# Designing a minibinder for the minor tail protein

Target, the minor tail protein (possibly one domain of it): MSIANYLENKVLDKVFRNTDFTVSGAWVRLHTGDPGEDGTANGATETTRKSATFGSAASSGSISTTADMTWTSYPAAETITHISLWDASTAGNALWKGALTASRTLAIGNTFTISSGSLTITLD

Starting binder, 86 residues: DDKDDKGYSPEEQRLRRLIRRAMKIGNRLYEENGLRVTPEFEARARKRLRELVKNEKMPKEQEKQMLEGLESMFNLFLIFAQILNQ

The predicted pose of the binder on its target:
Amino acid sequence: MSIANYLENKVLDKVFRNTDFTVSGAWVRLHTGDPGEDGTANGATETTRKSATFGSAASSGSISTTADMTWTSYPAAETITHISLWDASTAGNALWKGALTASRTLAIGNTFTISSGSLTITLD
Amino acid sequence: DDKDDKGYSPEEQRLRRLIRRAMKIGNRLYEENGLRVTPEFEARARKRLRELVKNEKMPKEQEKQMLEGLESMFNLFLIFAQILNQ
């Protein structure tokens, strides 16, 4: 897993500019290769990002992931090798990127699901 | 070329390298744990990240901000690791 430039810079801004940052949600985008430092390279034909559902750190004191991410009626025959994590459903900034443990070869009309699992993070 | 950031101060470059070292430690511990997110992995990784920051011997306020920033970064790392290992 590799940190994207934006998130790295937000940590530096916190230290040097006393600027806190908040991630209110996370979305997953599919890639057919390495997304690059900004998450903009090798995007899959499917451009829709799916929410990785979790609670707000400020309001709950913890973060959890509770829902699967499903792409239906896949629009191309291609292999998904990487994903990126974003702070918004459109536009926004990449936060993390990495290779799937196992690549997924898709055909037109397939349904692809990534399980987010149940993960609770206590923010103390 | 991936770690040589043009136009950044020596202080910024040093802390950027620290962030990348923290990421590498997290990735190594994750790989040693069989690419699984477990309470034991989380506890070990958080301990190692805290030790990494404390060993840099930063000014107290910078250390506090760095610890908080790395905690936020690592929380997102855990979410992403769970998603990757489906």

All structures and binding effects here are computed predictions, and none has been tested by experiment.

## R16L

The starting binder is the current lead. Its R16, in helix 1, packs against target E8 and L12, forms a salt bridge with E8 and hydrogen-bonds to N9. How does R16L affect recognition of the target?

Prediction: Recognition suffers. Leucine touches only E8, and losing both polar links probably explains the decline.

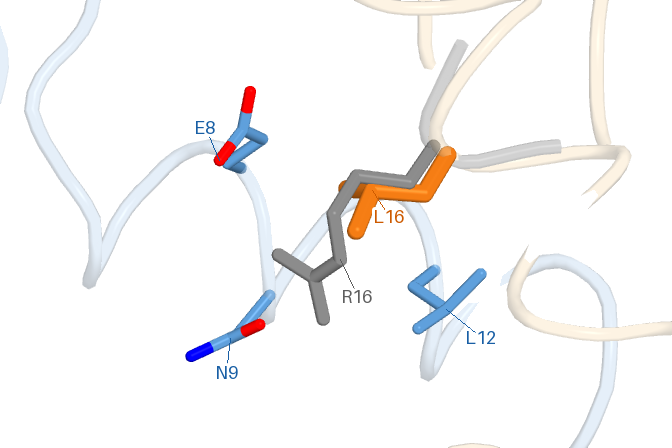
R16L beside target E8, N9 and L12, with the old side chain gray, the new one orange and target residues blue. In every panel, a dashed line is a polar contact in that particular model; some don't hold up in repeat predictions, and the text doesn't count them.

## G69S

Binder G69, in helix 3, only grazes target V11, K14 and F21. What's the verdict on G69S?

Prediction: Unfavourable, with weaker binding. Serine rests against V11, but binder E68 and S72 lose their packing on target K14 and F21. Even a small side chain may crowd this spot.

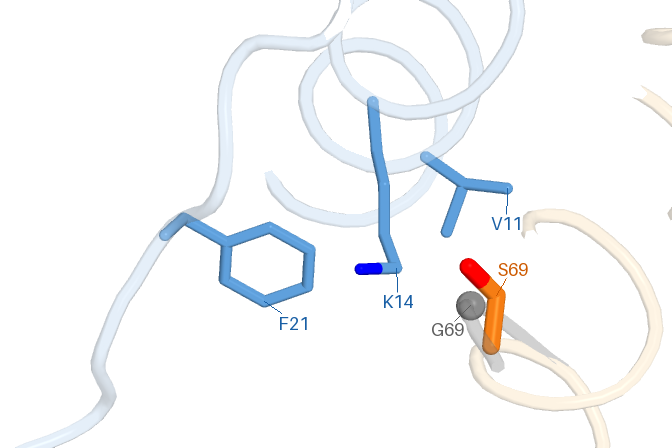
G69S with target V11, K14 and F21.

## I83N

Binder I83, near the end of helix 3, contacts target V28, M69 and I83. Is I83N enhancing, neutral or detrimental for affinity?

Prediction: Detrimental. Asparagine keeps M69 and reaches target I114, but leaves the other two residues. A polar amide is probably a poor match for this hydrophobic pocket.

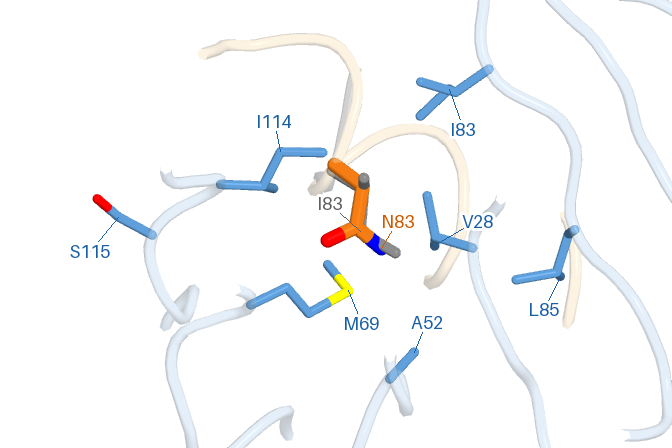
I83N with target V28, M69, I83 and I114.

## L15E

Binder L15, in helix 1, lies against target F16. Would the L15E variant bind less well than the current lead?

Prediction: Yes, far less well. The model finds no reliable binding arrangement, so there are no contacts to interpret. Burying a charge against an aromatic ring is a plausible cost.

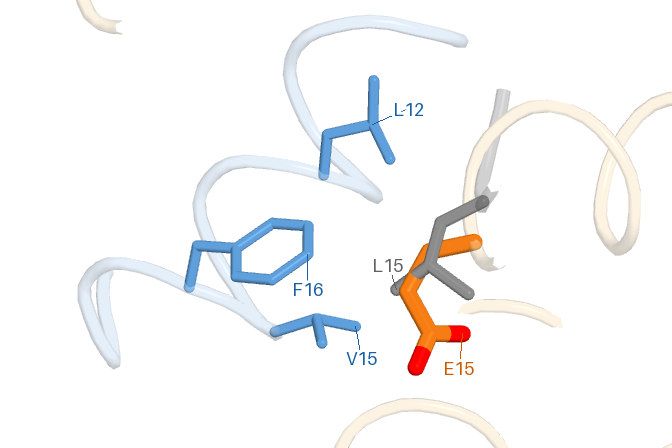
L15E with target L12, V15 and F16.

## L15K

L15K puts a positive charge in place of the same leucine that meets target F16. Could it boost binding?

Prediction: No, it likely reduces binding sharply. Lysine still touches F16, so contact alone seems insufficient. With both charges faring badly, this position appears to need a nonpolar side chain.

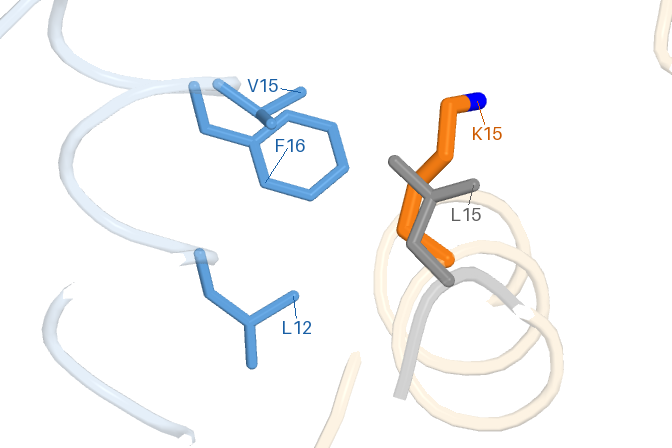
L15K with target L12, V15 and F16.

## F80Y

Binder F80, in helix 3, nestles among target M1, I83, S84, L85, W96, K97 and G98. Would F80Y outcompete the current lead?

Prediction: No, it would plausibly lose by a wide margin. Tyrosine hydrogen-bonds to the backbone of target I83 and G98 but stops packing on S84 and G98. The new bonds may not repay the cost of fitting a hydroxyl into a snug pocket.

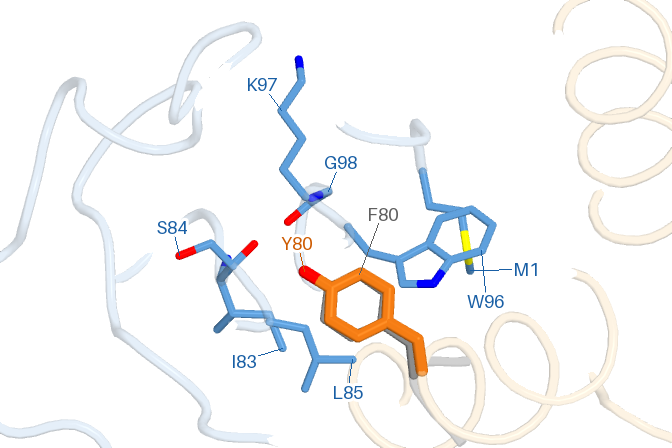
F80Y with target M1, I83, S84, L85, W96, K97 and G98.

## M73F

Binder M73, in helix 3, touches target I3 and W96, and its backbone hydrogen-bonds to W96. What does M73F do to recognition?

Prediction: Recognition suffers badly, and the complex cannot be modelled with confidence. A rigid ring may not fit where flexible methionine does, though no contacts are available to confirm this.

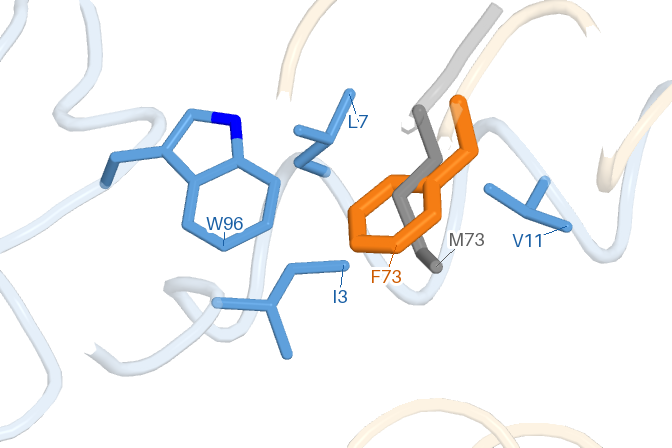
M73F with target I3, L7, V11 and W96.

## Q86L

Q86, the binder's last residue, rests on target I114 and hydrogen-bonds to the backbone of S115. What's the verdict on Q86L?

Prediction: Unfavourable, as binding weakens. Leucine retains the I114 contact but has no polar group to offer S115, which probably loosens the binder's tail.

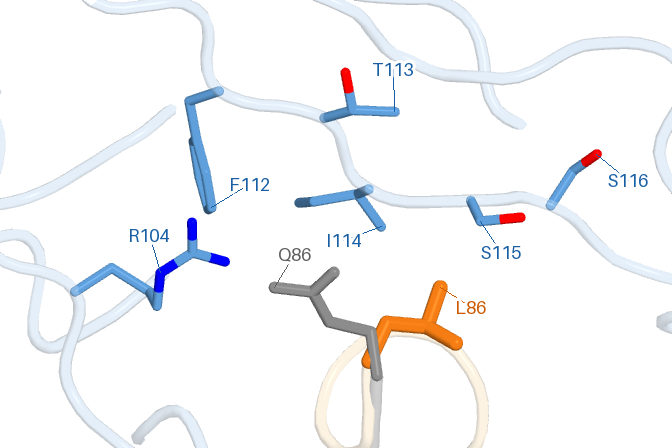
Q86L with target I114, S115 and S116.

## A81I

Binder A81, in helix 3, sits against target M1. Does A81I count as enhancing, neutral or detrimental?

Prediction: Detrimental. Isoleucine still meets M1, while binder N27 loses its packing there. A side chain branched at the beta carbon may crowd this site, and it is also less suited to a helix than alanine.

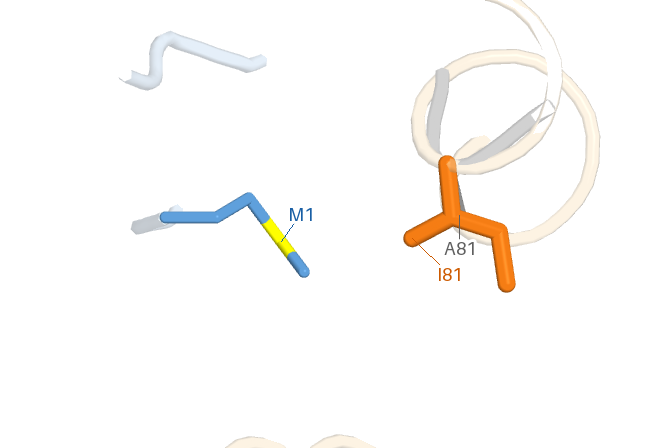
A81I with target M1.

## V37I

Binder V37, in a loop, contacts target L119. Would V37I bind less well than the current lead?

Prediction: No, about as well. Isoleucine makes the same contact, so the extra carbon seems to add little. The current lead keeps valine.

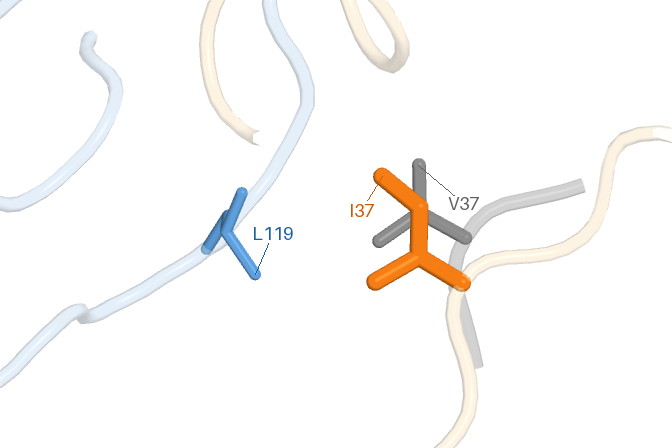
V37I with target L119.

## Q65E

Binder Q65, in helix 3, packs against target K14 and V15 and hydrogen-bonds to K14. Could Q65E strengthen binding?

Prediction: No, it likely weakens it. Glutamate keeps the packing and forms a salt bridge with K14, but also lies close to target D20. Repulsion between the two acids may outweigh the attraction.

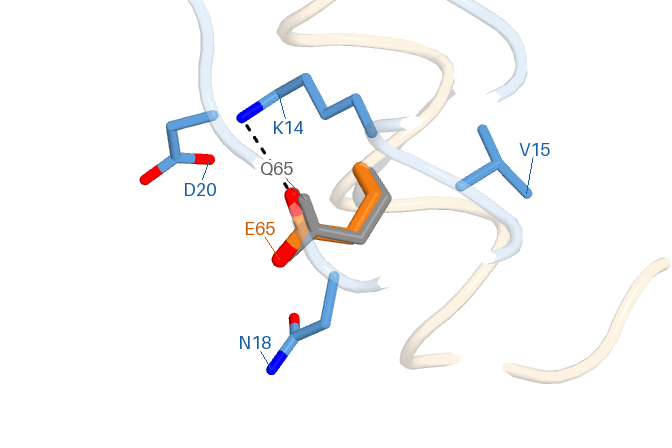
Q65E with target K14, V15, N18 and D20.

## L84F

Binder L84, at the end of helix 3, contacts target M1, I83, G98 and L100, and its backbone hydrogen-bonds to T101. Would L84F beat the current lead for the target?

Prediction: No, it would plausibly fall far behind. Phenylalanine picks up K97 and A99 but loses L100 and the bonds to T101. The larger ring probably displaces the end of the helix.

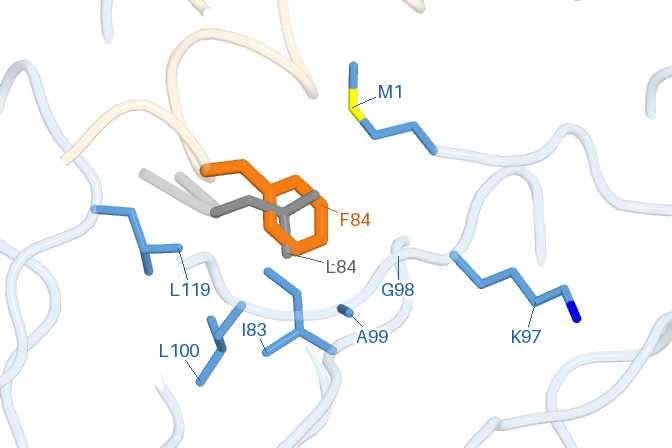
L84F with target M1, I83, K97, G98, A99 and L100.

## E68D

Binder E68, in helix 3, lies along target K14 and forms a salt bridge with it. How does E68D change recognition?

Prediction: Recognition declines. Aspartate carries the same charge but scarcely reaches K14. Being one carbon shorter, it appears unable to hold the bridge.

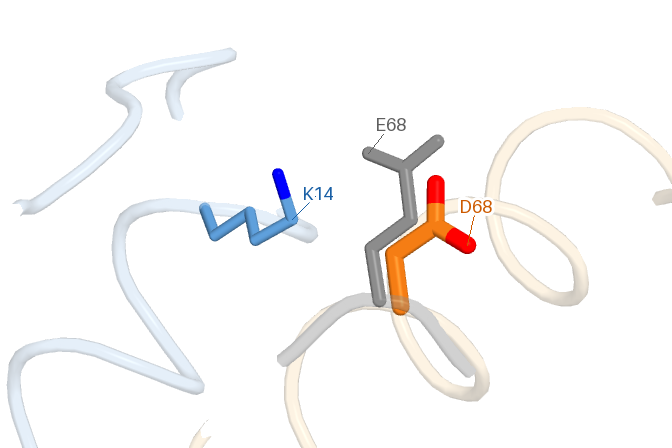
E68D with target K14.

## A81V

A81V replaces the binder alanine that faces target M1 with valine. What's the verdict?

Prediction: Strongly unfavourable, with much weaker binding. Valine keeps the M1 contact. It shares isoleucine's branching, which again suggests a poor fit, but the contacts do not explain why the smaller residue fares worse.

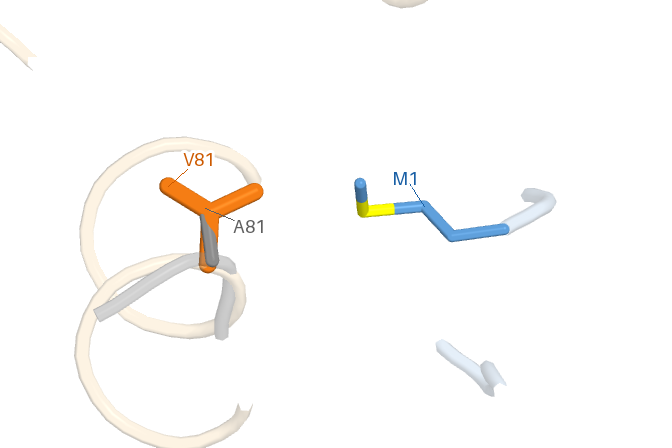
A81V with target M1.

## L76M

Binder L76, in helix 3, fits against target L7, V23 and L95. Is the effect of L76M on affinity enhancing, neutral or detrimental?

Prediction: Detrimental. Methionine keeps L7 and gains W96, but gives up V23 and L95. Leucine's forked tip probably fills this hollow better than an unbranched chain.

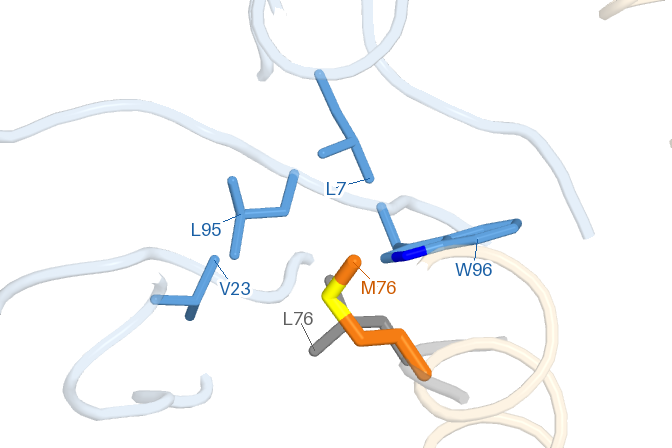
L76M with target L7, V23, L95 and W96.

## Q86M

Q86M replaces the terminal binder glutamine that touches target I114 and bonds to S115. Would this variant bind less well than the current lead?

Prediction: Yes, less well. Methionine spreads over I114, S115 and S116 but, like leucine, lacks the hydrogen bond. That bond appears to be worth more than extra packing.

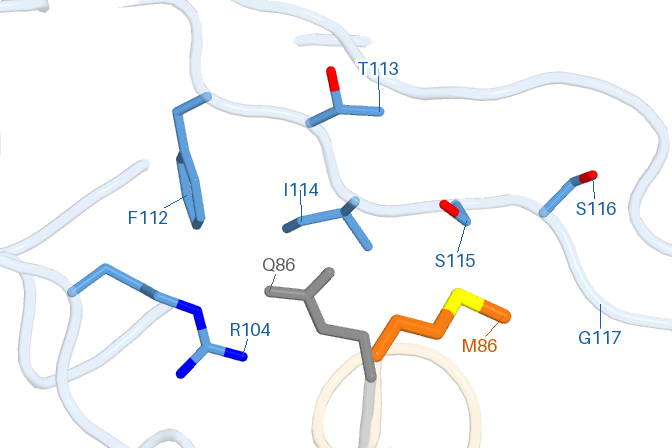
Q86M with target I114, S115 and S116.

## R20K

Binder R20, in helix 1, packs against target E8 and forms a salt bridge with it. Could R20K boost binding?

Prediction: Yes, it likely does, and this variant becomes the current lead. Lysine keeps the positive charge yet hardly touches E8, and the salt bridge between binder E12 and target R17 disappears. The contacts do not account for the gain.

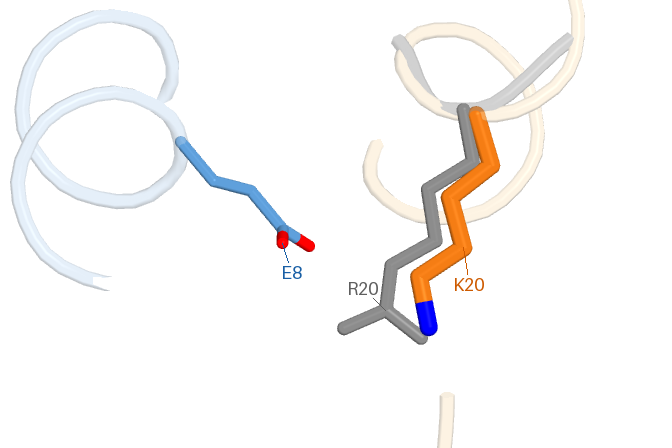
R20K with target E8.

## Q65L

The current lead, now carrying R20K, still has Q65 packed against target K14 and V15 and hydrogen-bonded to K14. Would adding Q65L outcompete it?

Prediction: Yes, plausibly, so Q65L is carried forward too. Leucine gives up the hydrogen bond but covers K14, V15 and N18, while binder M73 and L76 gain contacts with target V11 and F21. Nonpolar packing, with no negative charge near target D20, seems to suit this site.

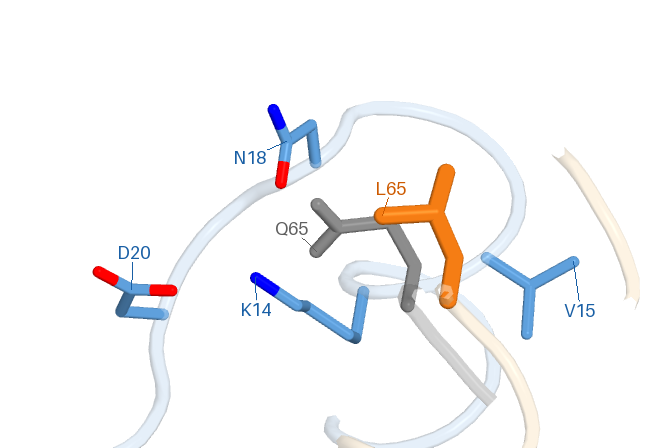
Q65L with target K14, V15, N18 and D20.

## I83W

In the current lead, with R20K+Q65L, binder I83 contacts target V28 and M69. What effect does I83W have on recognition?

Prediction: Recognition suffers, and isoleucine stays. Tryptophan adds target A52, T65, L85 and I114 and hydrogen-bonds to the S116 backbone. However, binder F80 and L84 lose target G98 and L100, suggesting that the bulky ring unseats its neighbours.

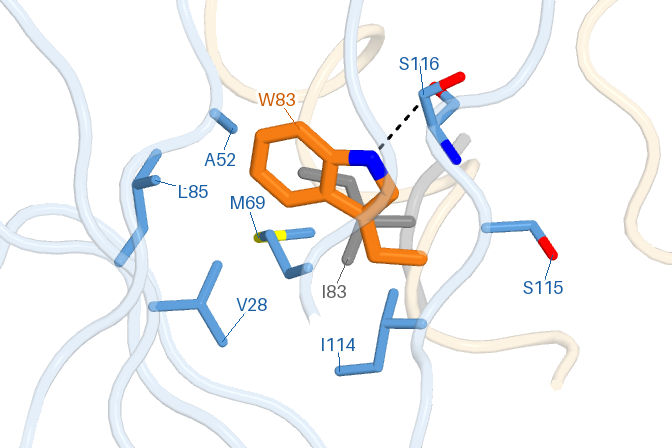
I83W with target V28, A52, M69, L85, I114 and S116.

## The final design

The best design overall is R20K+Q65L: DDKDDKGYSPEEQRLRRLIKRAMKIGNRLYEENGLRVTPEFEARARKRLRELVKNEKMPKEQEKLMLEGLESMFNLFLIFAQILNQ

It is predicted to bind far better than the starting binder, with a confidently modelled interface. In this model, binder K20 does form a salt bridge with target E8, and it also touches target I3.

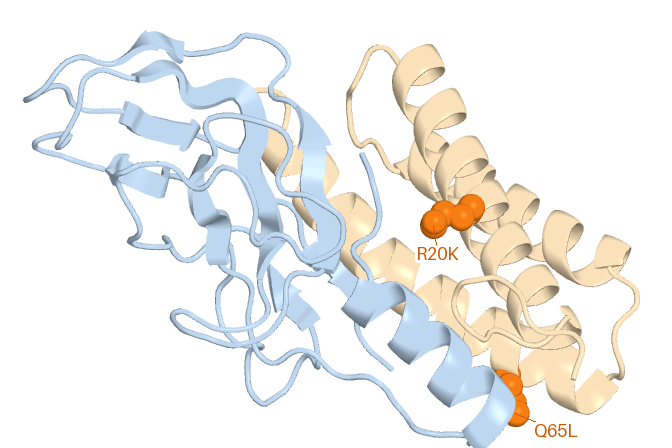
The final complex, with the target pale blue, the binder pale orange and the replaced side chains as orange spheres.

## What this target wants

The predictions favor closely fitted hydrophobic side chains along binder helix 3: methionine at 73 against target I3 and W96, leucine at 76 against L7, V23 and L95, phenylalanine at 80 in the pocket between I83 and W96, isoleucine at 83 against V28 and M69, and leucine at 84 against L100. They also favor binder leucines at 15 and 65, over the target stretch from K14 to N18. Binder positions 69 and 81 do best as glycine and alanine, while 37 accepts valine or isoleucine.

Among polar residues, the models prefer binder R16 and K20 facing target E8, E68 reaching target K14, and Q86 bonding to the backbone of target S115.

The predictions argue against charge at binder position 15, an acid at 65, a shorter acid at 68, added polar groups at 80 or 83, branching at 81, and large rings at 73, 83 or 84. A new contact or hydrogen bond is not enough in itself, since several variants gain one and are still expected to bind less well.